Interviewer: What surface does the binder cover on this target, a WYL domain-containing protein from Paenibacillus?

Designer: Mainly a patch of aromatic and methionine side chains, along with a neighbouring helix that carries charged residues. All structures and outcomes here are computed predictions about the interface, not measurements.

Interviewer: The target sequence is: MEELDARWGNPETGPSVDLLLHAHPRLRVRMEEAFGLDQIETQEDGSLLVRASYPDNHWMYGMILSYGPDVRVLEPSFVADQIKDQAGRIANNY

The starting design, an 86-residue minibinder, is: LRREMRELKEVLRRHRKSPYGPMAFAGYYPLAAAFGVDKEAALSPPVLTPEQAFDRFFAFIDDIEPEEPEMARELREALERVRRAH

A model of the two together, with the target as the first chain:
Amino acid sequence: MEELDARWGNPETGPSVDLLLHAHPRLRVRMEEAFGLDQIETQEDGSLLVRASYPDNHWMYGMILSYGPDVRVLEPSFVADQIKDQAGRIANNY
Amino acid sequence: LRREMRELKEVLRRHRKSPYGPMAFAGYYPLAAAFGVDKEAALSPPVLTPEQAFDRFFAFIDDIEPEEPEMARELREALERVRRAH
């Protein structure tokens, strides 16, 4: 019961992804609301760099996409590639 | 309804350091846009109906509950108050 149920009943959490995001200056308030001040570095042009770690799941990708074109994934490249793929599939629906 | 939305946002702020904190904010803004509250929500057009936004947010809460039971409880309570108020 104990060992098998823990492994099969609760899918293992995937590894955390260390994100580096670039946010357009117009998102400053939204980014400061959603992320801690210690996760944000404001650039000279008013844009934001955000460093954070999250589980690699569809909620993470949905969060990134929710900012539309004003957030860019700088690292890691496999997340950036996935966002590009999802955006392309969305564009192909129209 | 404004008070309940402010209370929901406060729960989100208390939990923003959670691994799911920013993801919960992604659920808040569609609701705020649908109800015409919060100036920052105006950056996002109201694409979802209130019911669709509630359904998505409750699904998120259900998914995080095993790992973040207290955050899920607080969010569910606040979100239910918003639902009753609208």

What does F25T in the binder's second helix do?

Designer: F25 rests against the target's E33 and A34. With threonine, the modelled interaction gets stronger. T25 keeps the A34 contact, and binder K17 gains a salt bridge to target D38, although binder R13 loses its own to E33. A smaller side chain may let the helix settle better. This variant becomes the template.

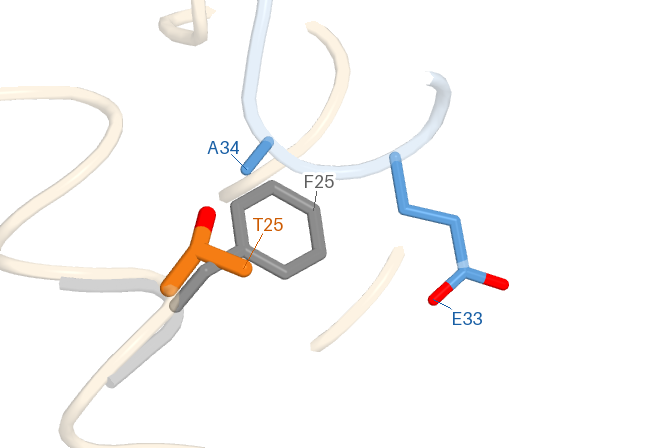
F25T beside target E33 and A34, with the old side chain gray, the new one orange and target residues blue. Here and below, any dashes link polar atoms that lie close in one sampled model; the text follows the consensus of the predictions, so the two can differ.

Interviewer: What about the loop edits P19F and S44N?

Designer: P19 only grazes the target's Y54 and P55, while S44 hydrogen-bonds to its R30. Predicted affinity falls sharply. No reliable bound arrangement emerges, so the edits cannot be judged separately.

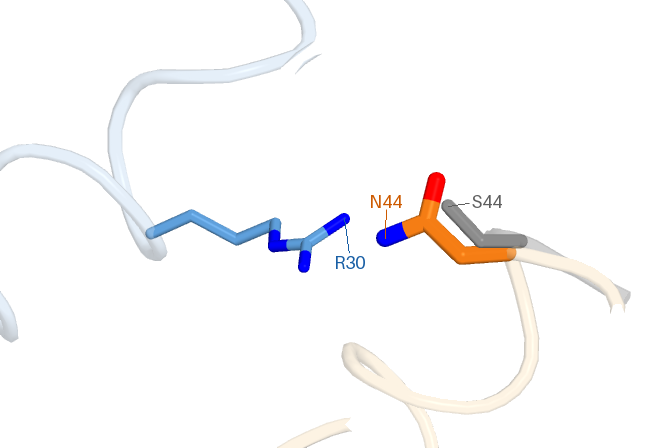
S44N near target R30, overlaid on the earlier design's pose.

Interviewer: And M23F with E67H?

Designer: M23, in the second helix, nestles among the target's Y54, W59, M60 and M63. E67, in the fourth, hydrogen-bonds to its T13. The variant is predicted to bind more weakly. F23 keeps methionine's partners and adds target P55, while H67 gives up the hydrogen bond. That loss or the rigid ring's fit could be responsible.

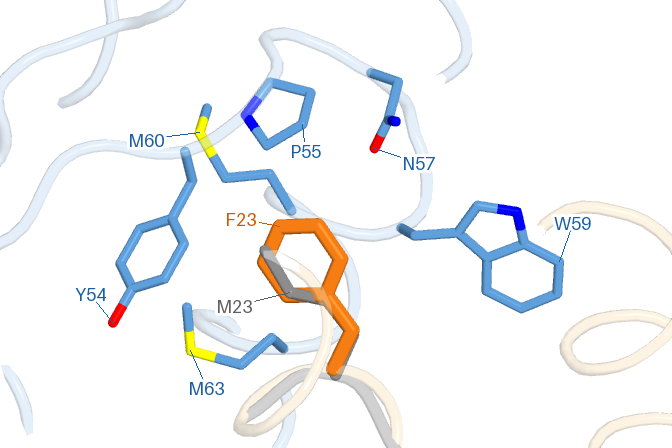
M23F among target Y54, P55, N57, W59, M60 and M63.

Interviewer: How does S44N fare alongside E67W?

Designer: These replace the hydrogen-bond partners of target R30 and T13, and the modelled interaction gets weaker. N44 bonds instead to the target's Y67 backbone and D70, and W67 lies against its D5 and N10. Binder M23 slips away from target M63, so the new contacts may come at the expense of central packing.

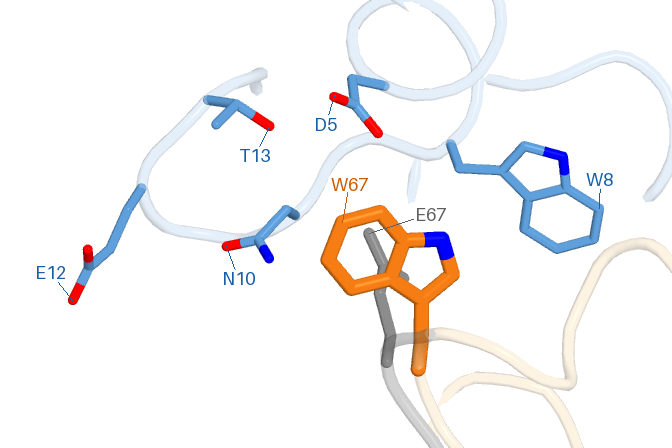
E67W with target D5, W8, N10, E12 and T13.

Interviewer: What happens with K17G and P19F?

Designer: K17 touches target G36 and pairs with D38, and P19, in the same binder loop, makes only glancing contact. This variant is predicted to bind far more weakly, with no dependable placement. Removing a salt bridge and a proline together could leave the loop too floppy.

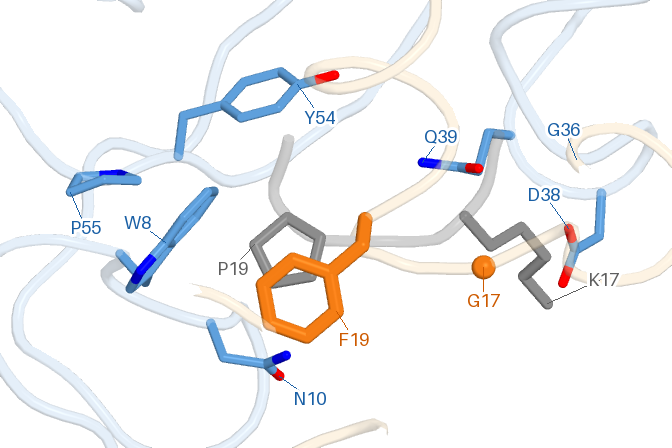
K17G and P19F with target W8, N10, G36, D38, Q39, Y54 and P55.

Interviewer: Suppose P19F comes with E67W.

Designer: That changes the proline skimming target Y54 and P55 and the glutamate bonded to T13. Predicted affinity falls steeply, and the binding position is uncertain. P19F is common to several such setbacks on this template, but always with another edit.

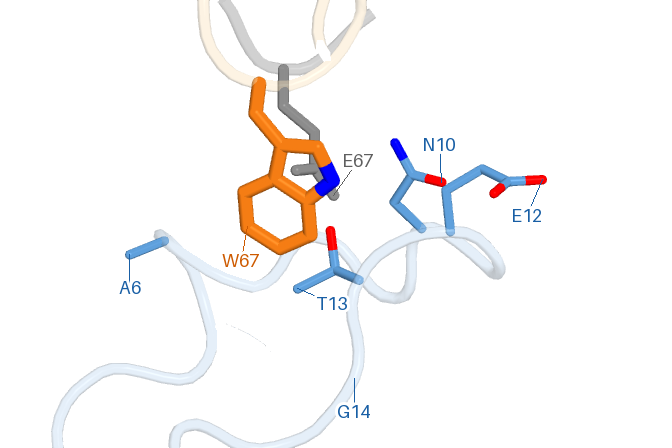
E67W near target A6, N10, E12, T13 and G14, overlaid on the earlier design's pose.

Interviewer: Where do M23W and E40L lead?

Designer: M23 sits in the target's hydrophobic patch, and E40, in the third helix, leans on its V29 and R30. The modelled interaction gets much weaker, leaving no trustworthy complex. Tryptophan may be too bulky for that space, though E40L could contribute.

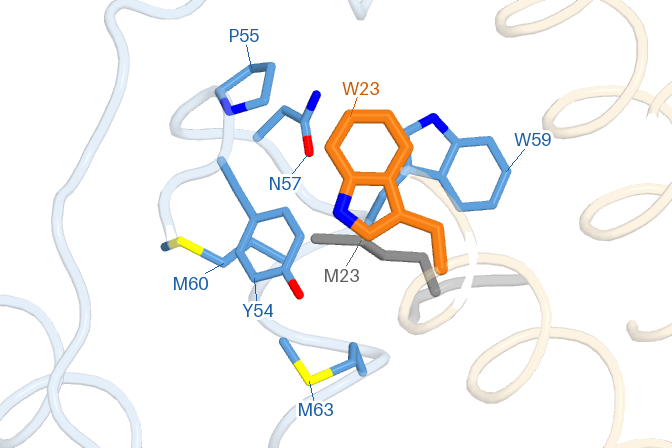
M23W with target Y54, P55, N57, W59, M60 and M63.

Interviewer: What does A59M do in the fourth helix?

Designer: The binder's A59 just brushes the target's W59. Predicted affinity stays about level. Methionine hardly reaches the ring either, so its extra length probably buries little. The template keeps alanine.

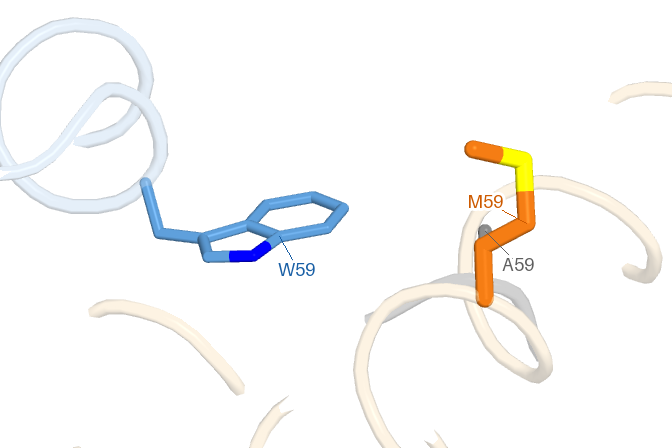
A59M beside target W59.

Interviewer: And P22Y with Y29N, both in the second helix?

Designer: P22 fits against the target's F35, Y54 and M63, while Y29 lies along its R30 and hydrogen-bonds to E33. The pair is predicted to bind much more weakly, and its placement is unresolved. Tyrosine may crowd proline's niche, and asparagine may be too short to replace Y29.

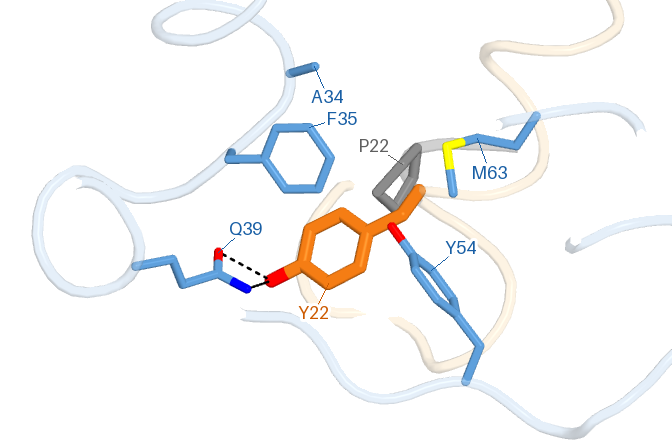
P22Y with target A34, F35, Q39, Y54 and M63.

Interviewer: What comes of G27Q with E67W?

Designer: G27, in the second helix, has no consistent target contact, and E67 bonds to target T13. Here predicted affinity rises. Q27 lies against the target's W59, while W67 covers its L4, D5, W8 and N10. Glutamine may also steady the helix better than glycine, but neither edit is isolated. Both enter the template.

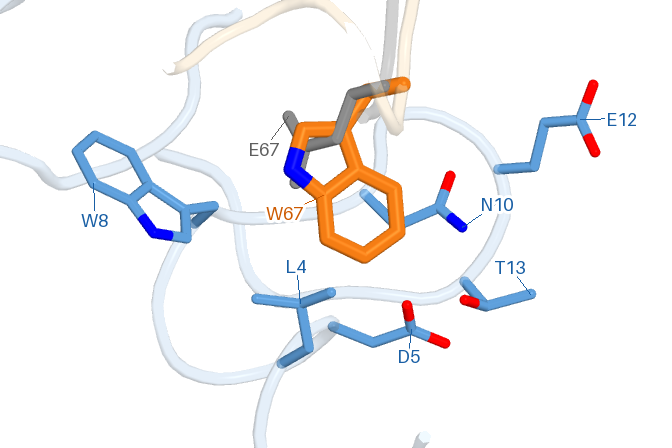
E67W with target L4, D5, W8, N10, E12 and T13.

Interviewer: How about P19D with D63N?

Designer: P19 now touches target P11. D63, in the fourth helix, contacts target W8 and W59 and hydrogen-bonds to the latter. The modelled interaction gets far weaker. D19 lands near the target's E12, where like charges probably repel. N63 loses the hydrogen bond, and binder Q27 also leaves W59, so several things may contribute.

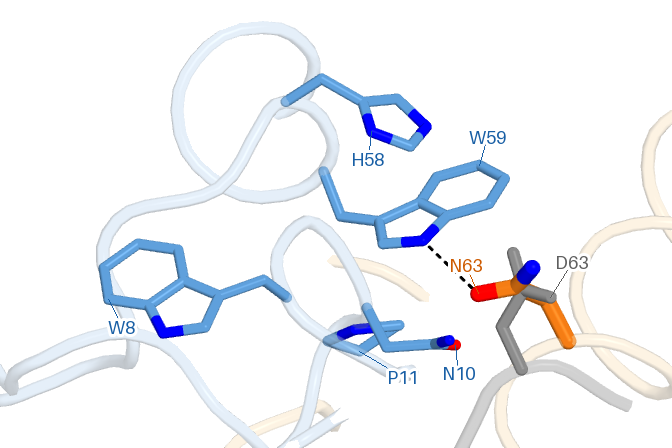
D63N with target W8, N10, P11, H58 and W59.

Interviewer: Does K17R change anything?

Designer: K17 contacts target G36 and forms the salt bridge with D38. The variant is predicted to bind about as tightly as the template. Arginine keeps the bridge without the G36 contact, suggesting that the positive charge is what counts. Lysine stays.

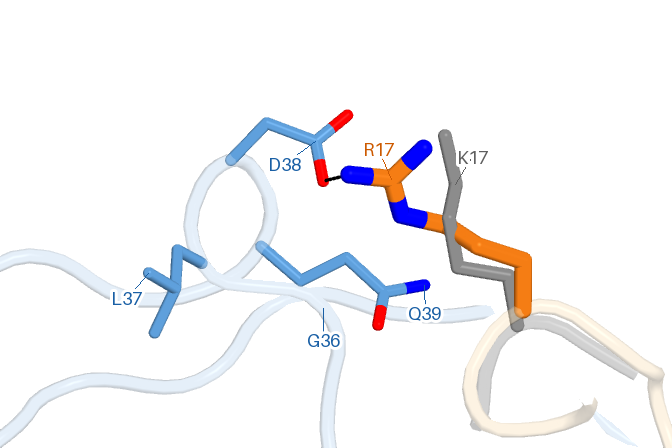
K17R with target G36, L37, D38 and Q39.

Interviewer: What about D63V alone?

Designer: D63 touches target W8 and hydrogen-bonds to W59. With valine, predicted affinity falls. V63 still meets W59 but cannot accept a hydrogen bond, and binder Q27 again loses that ring. Since asparagine also loses the bond, aspartate's charged group seems well suited to the tryptophan's ring NH.

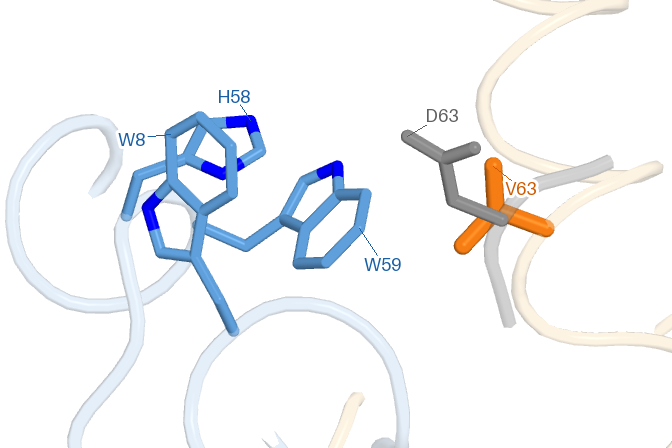
D63V with target W8, H58 and W59.

Interviewer: And W67E together with E77R?

Designer: W67 covers the target's L4, D5, W8 and N10, whereas E77, in the fifth helix, has no regular partner on the target. The modelled interaction is essentially unchanged, and the template stands. Neither new residue holds a lasting contact. W67 therefore looks dispensable, which points to G27Q as the likelier source of the earlier gain.

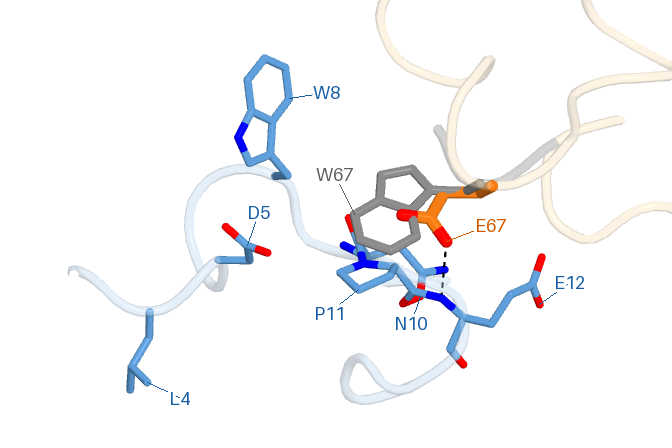
W67E with target L4, D5, W8, N10, P11 and E12.

Interviewer: What happens when W67E is paired with P19F?

Designer: P19 rests on target P11, and W67 on the target's N-terminal stretch. This variant is predicted to bind more tightly and becomes the template. F19 spreads across the target's S16, S53, Y54 and P55, while E67 only skims N10. The ring plausibly extends the buried patch. The earlier P19F variants lacked Q27 and had other partner edits, so any benefit appears to depend on context.

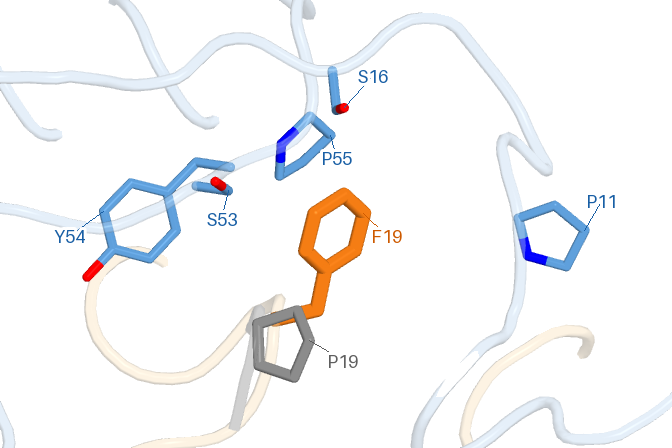
P19F with target P11, S16, S53, Y54 and P55.

Interviewer: What does P22M do by itself?

Designer: P22 is tucked against target F35, Y54 and M63. Predicted affinity falls heavily, and no convincing complex forms. Hydrophobicity alone seems insufficient: proline's compact ring and backbone constraint may both matter near the start of this helix.

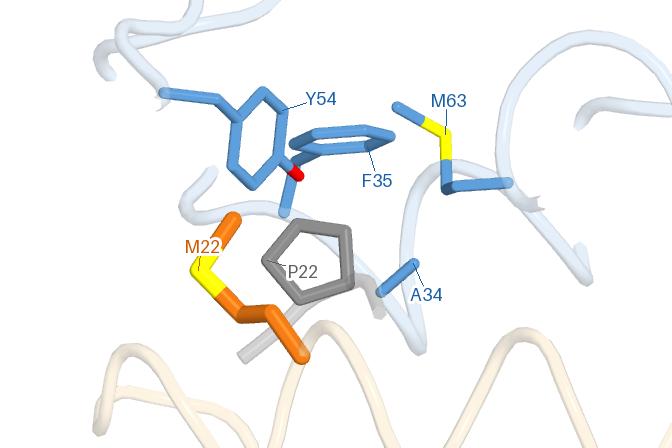
P22M with target A34, F35, Y54 and M63.

Interviewer: And R16V with P22L?

Designer: R16, in the loop, hydrogen-bonds to the target's E32 backbone and runs along E33, A34 and F35. P22 occupies the niche beside F35. The modelled interaction gets much weaker, with the binder's position in doubt. Valine cannot make arginine's side-chain bond, but replacing the proline might be enough to explain this.

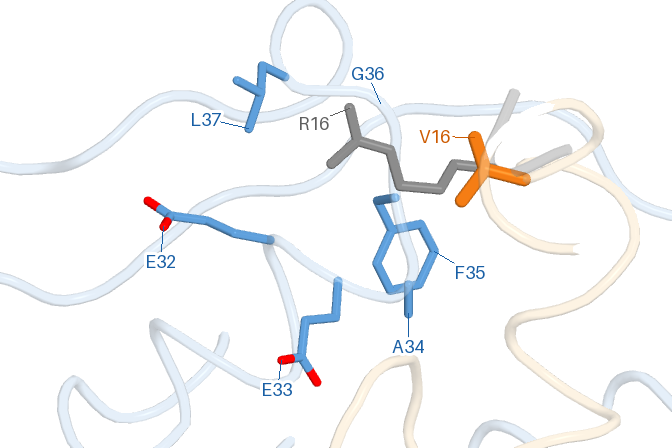
R16V near target E32, E33, A34, F35, G36 and L37, overlaid on the earlier design's pose.

Interviewer: How does M23Y fare?

Designer: M23 now contacts target Y54, P55, W59 and M60. With tyrosine, the design is predicted to bind far more weakly and has no reliable docking position. Every variant with an aromatic residue here loses ground, suggesting that the site needs methionine's slim, flexible chain.

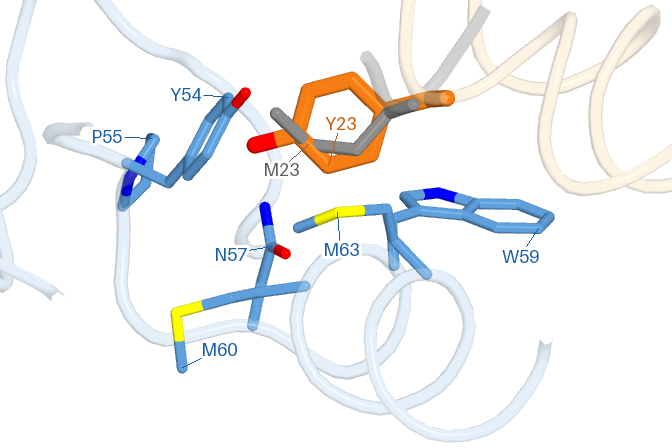
M23Y with target Y54, P55, N57, W59, M60 and M63.

Interviewer: What about K17H with P22V?

Designer: K17 pairs with target D38, and P22 meets F35, Y54 and M63. Predicted affinity falls a long way, and the bound arrangement is uncertain. Mostly neutral histidine is a poor salt-bridge partner, and even a small valine lacks proline's backbone ring, so either could matter.

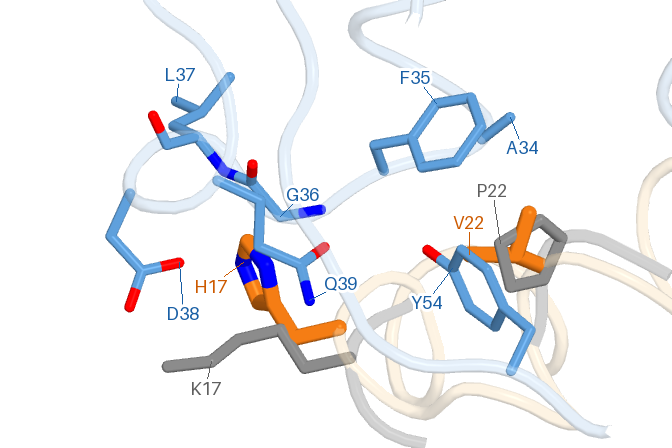
P22V and K17H near target A34, F35, G36, L37, D38, Q39 and Y54, overlaid on the earlier design's pose.

Interviewer: Which design comes out best overall?

Designer: The one carrying P19F, F25T and G27Q, with position 67 back to glutamate. It is predicted to bind far more tightly than the start, and its modelled interface is confident.

Its sequence is: LRREMRELKEVLRRHRKSFYGPMATAQYYPLAAAFGVDKEAALSPPVLTPEQAFDRFFAFIDDIEPEEPEMARELREALERVRRAH

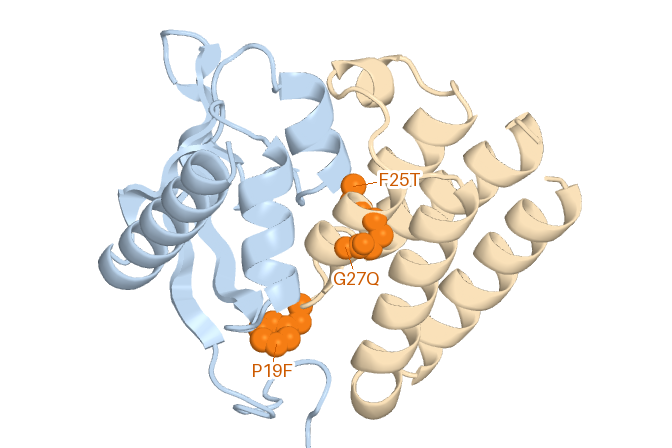
The final complex, with the target pale blue, the binder pale orange and side chains that differ from the start as orange spheres.

Interviewer: So what does this target want from a binder?

Designer: The predictions favor compact proline at binder position 22 and flexible methionine at 23, set into the patch formed by target F35, Y54, W59, M60 and M63. Around target W59, they favor aspartate at binder position 63 for the hydrogen bond, with Q27 and F60 against the ring. With Q27 present, phenylalanine at 19 can cover target Y54 and P55.

Along the target's charged helix and the adjoining loop, they favor threonine over phenylalanine at binder position 25, and lysine or arginine at 17 facing target D38. Binder K9 and Y29 keep their bonds to target E33, and R16 its bond to the E32 backbone, though none is tested alone.

They argue against replacing binder P22, putting aromatics at 23 or losing the hydrogen bond at 63, and less clearly against an acid at 19. Extra bulk at binder positions 59 and 67 brings no clear predicted gain.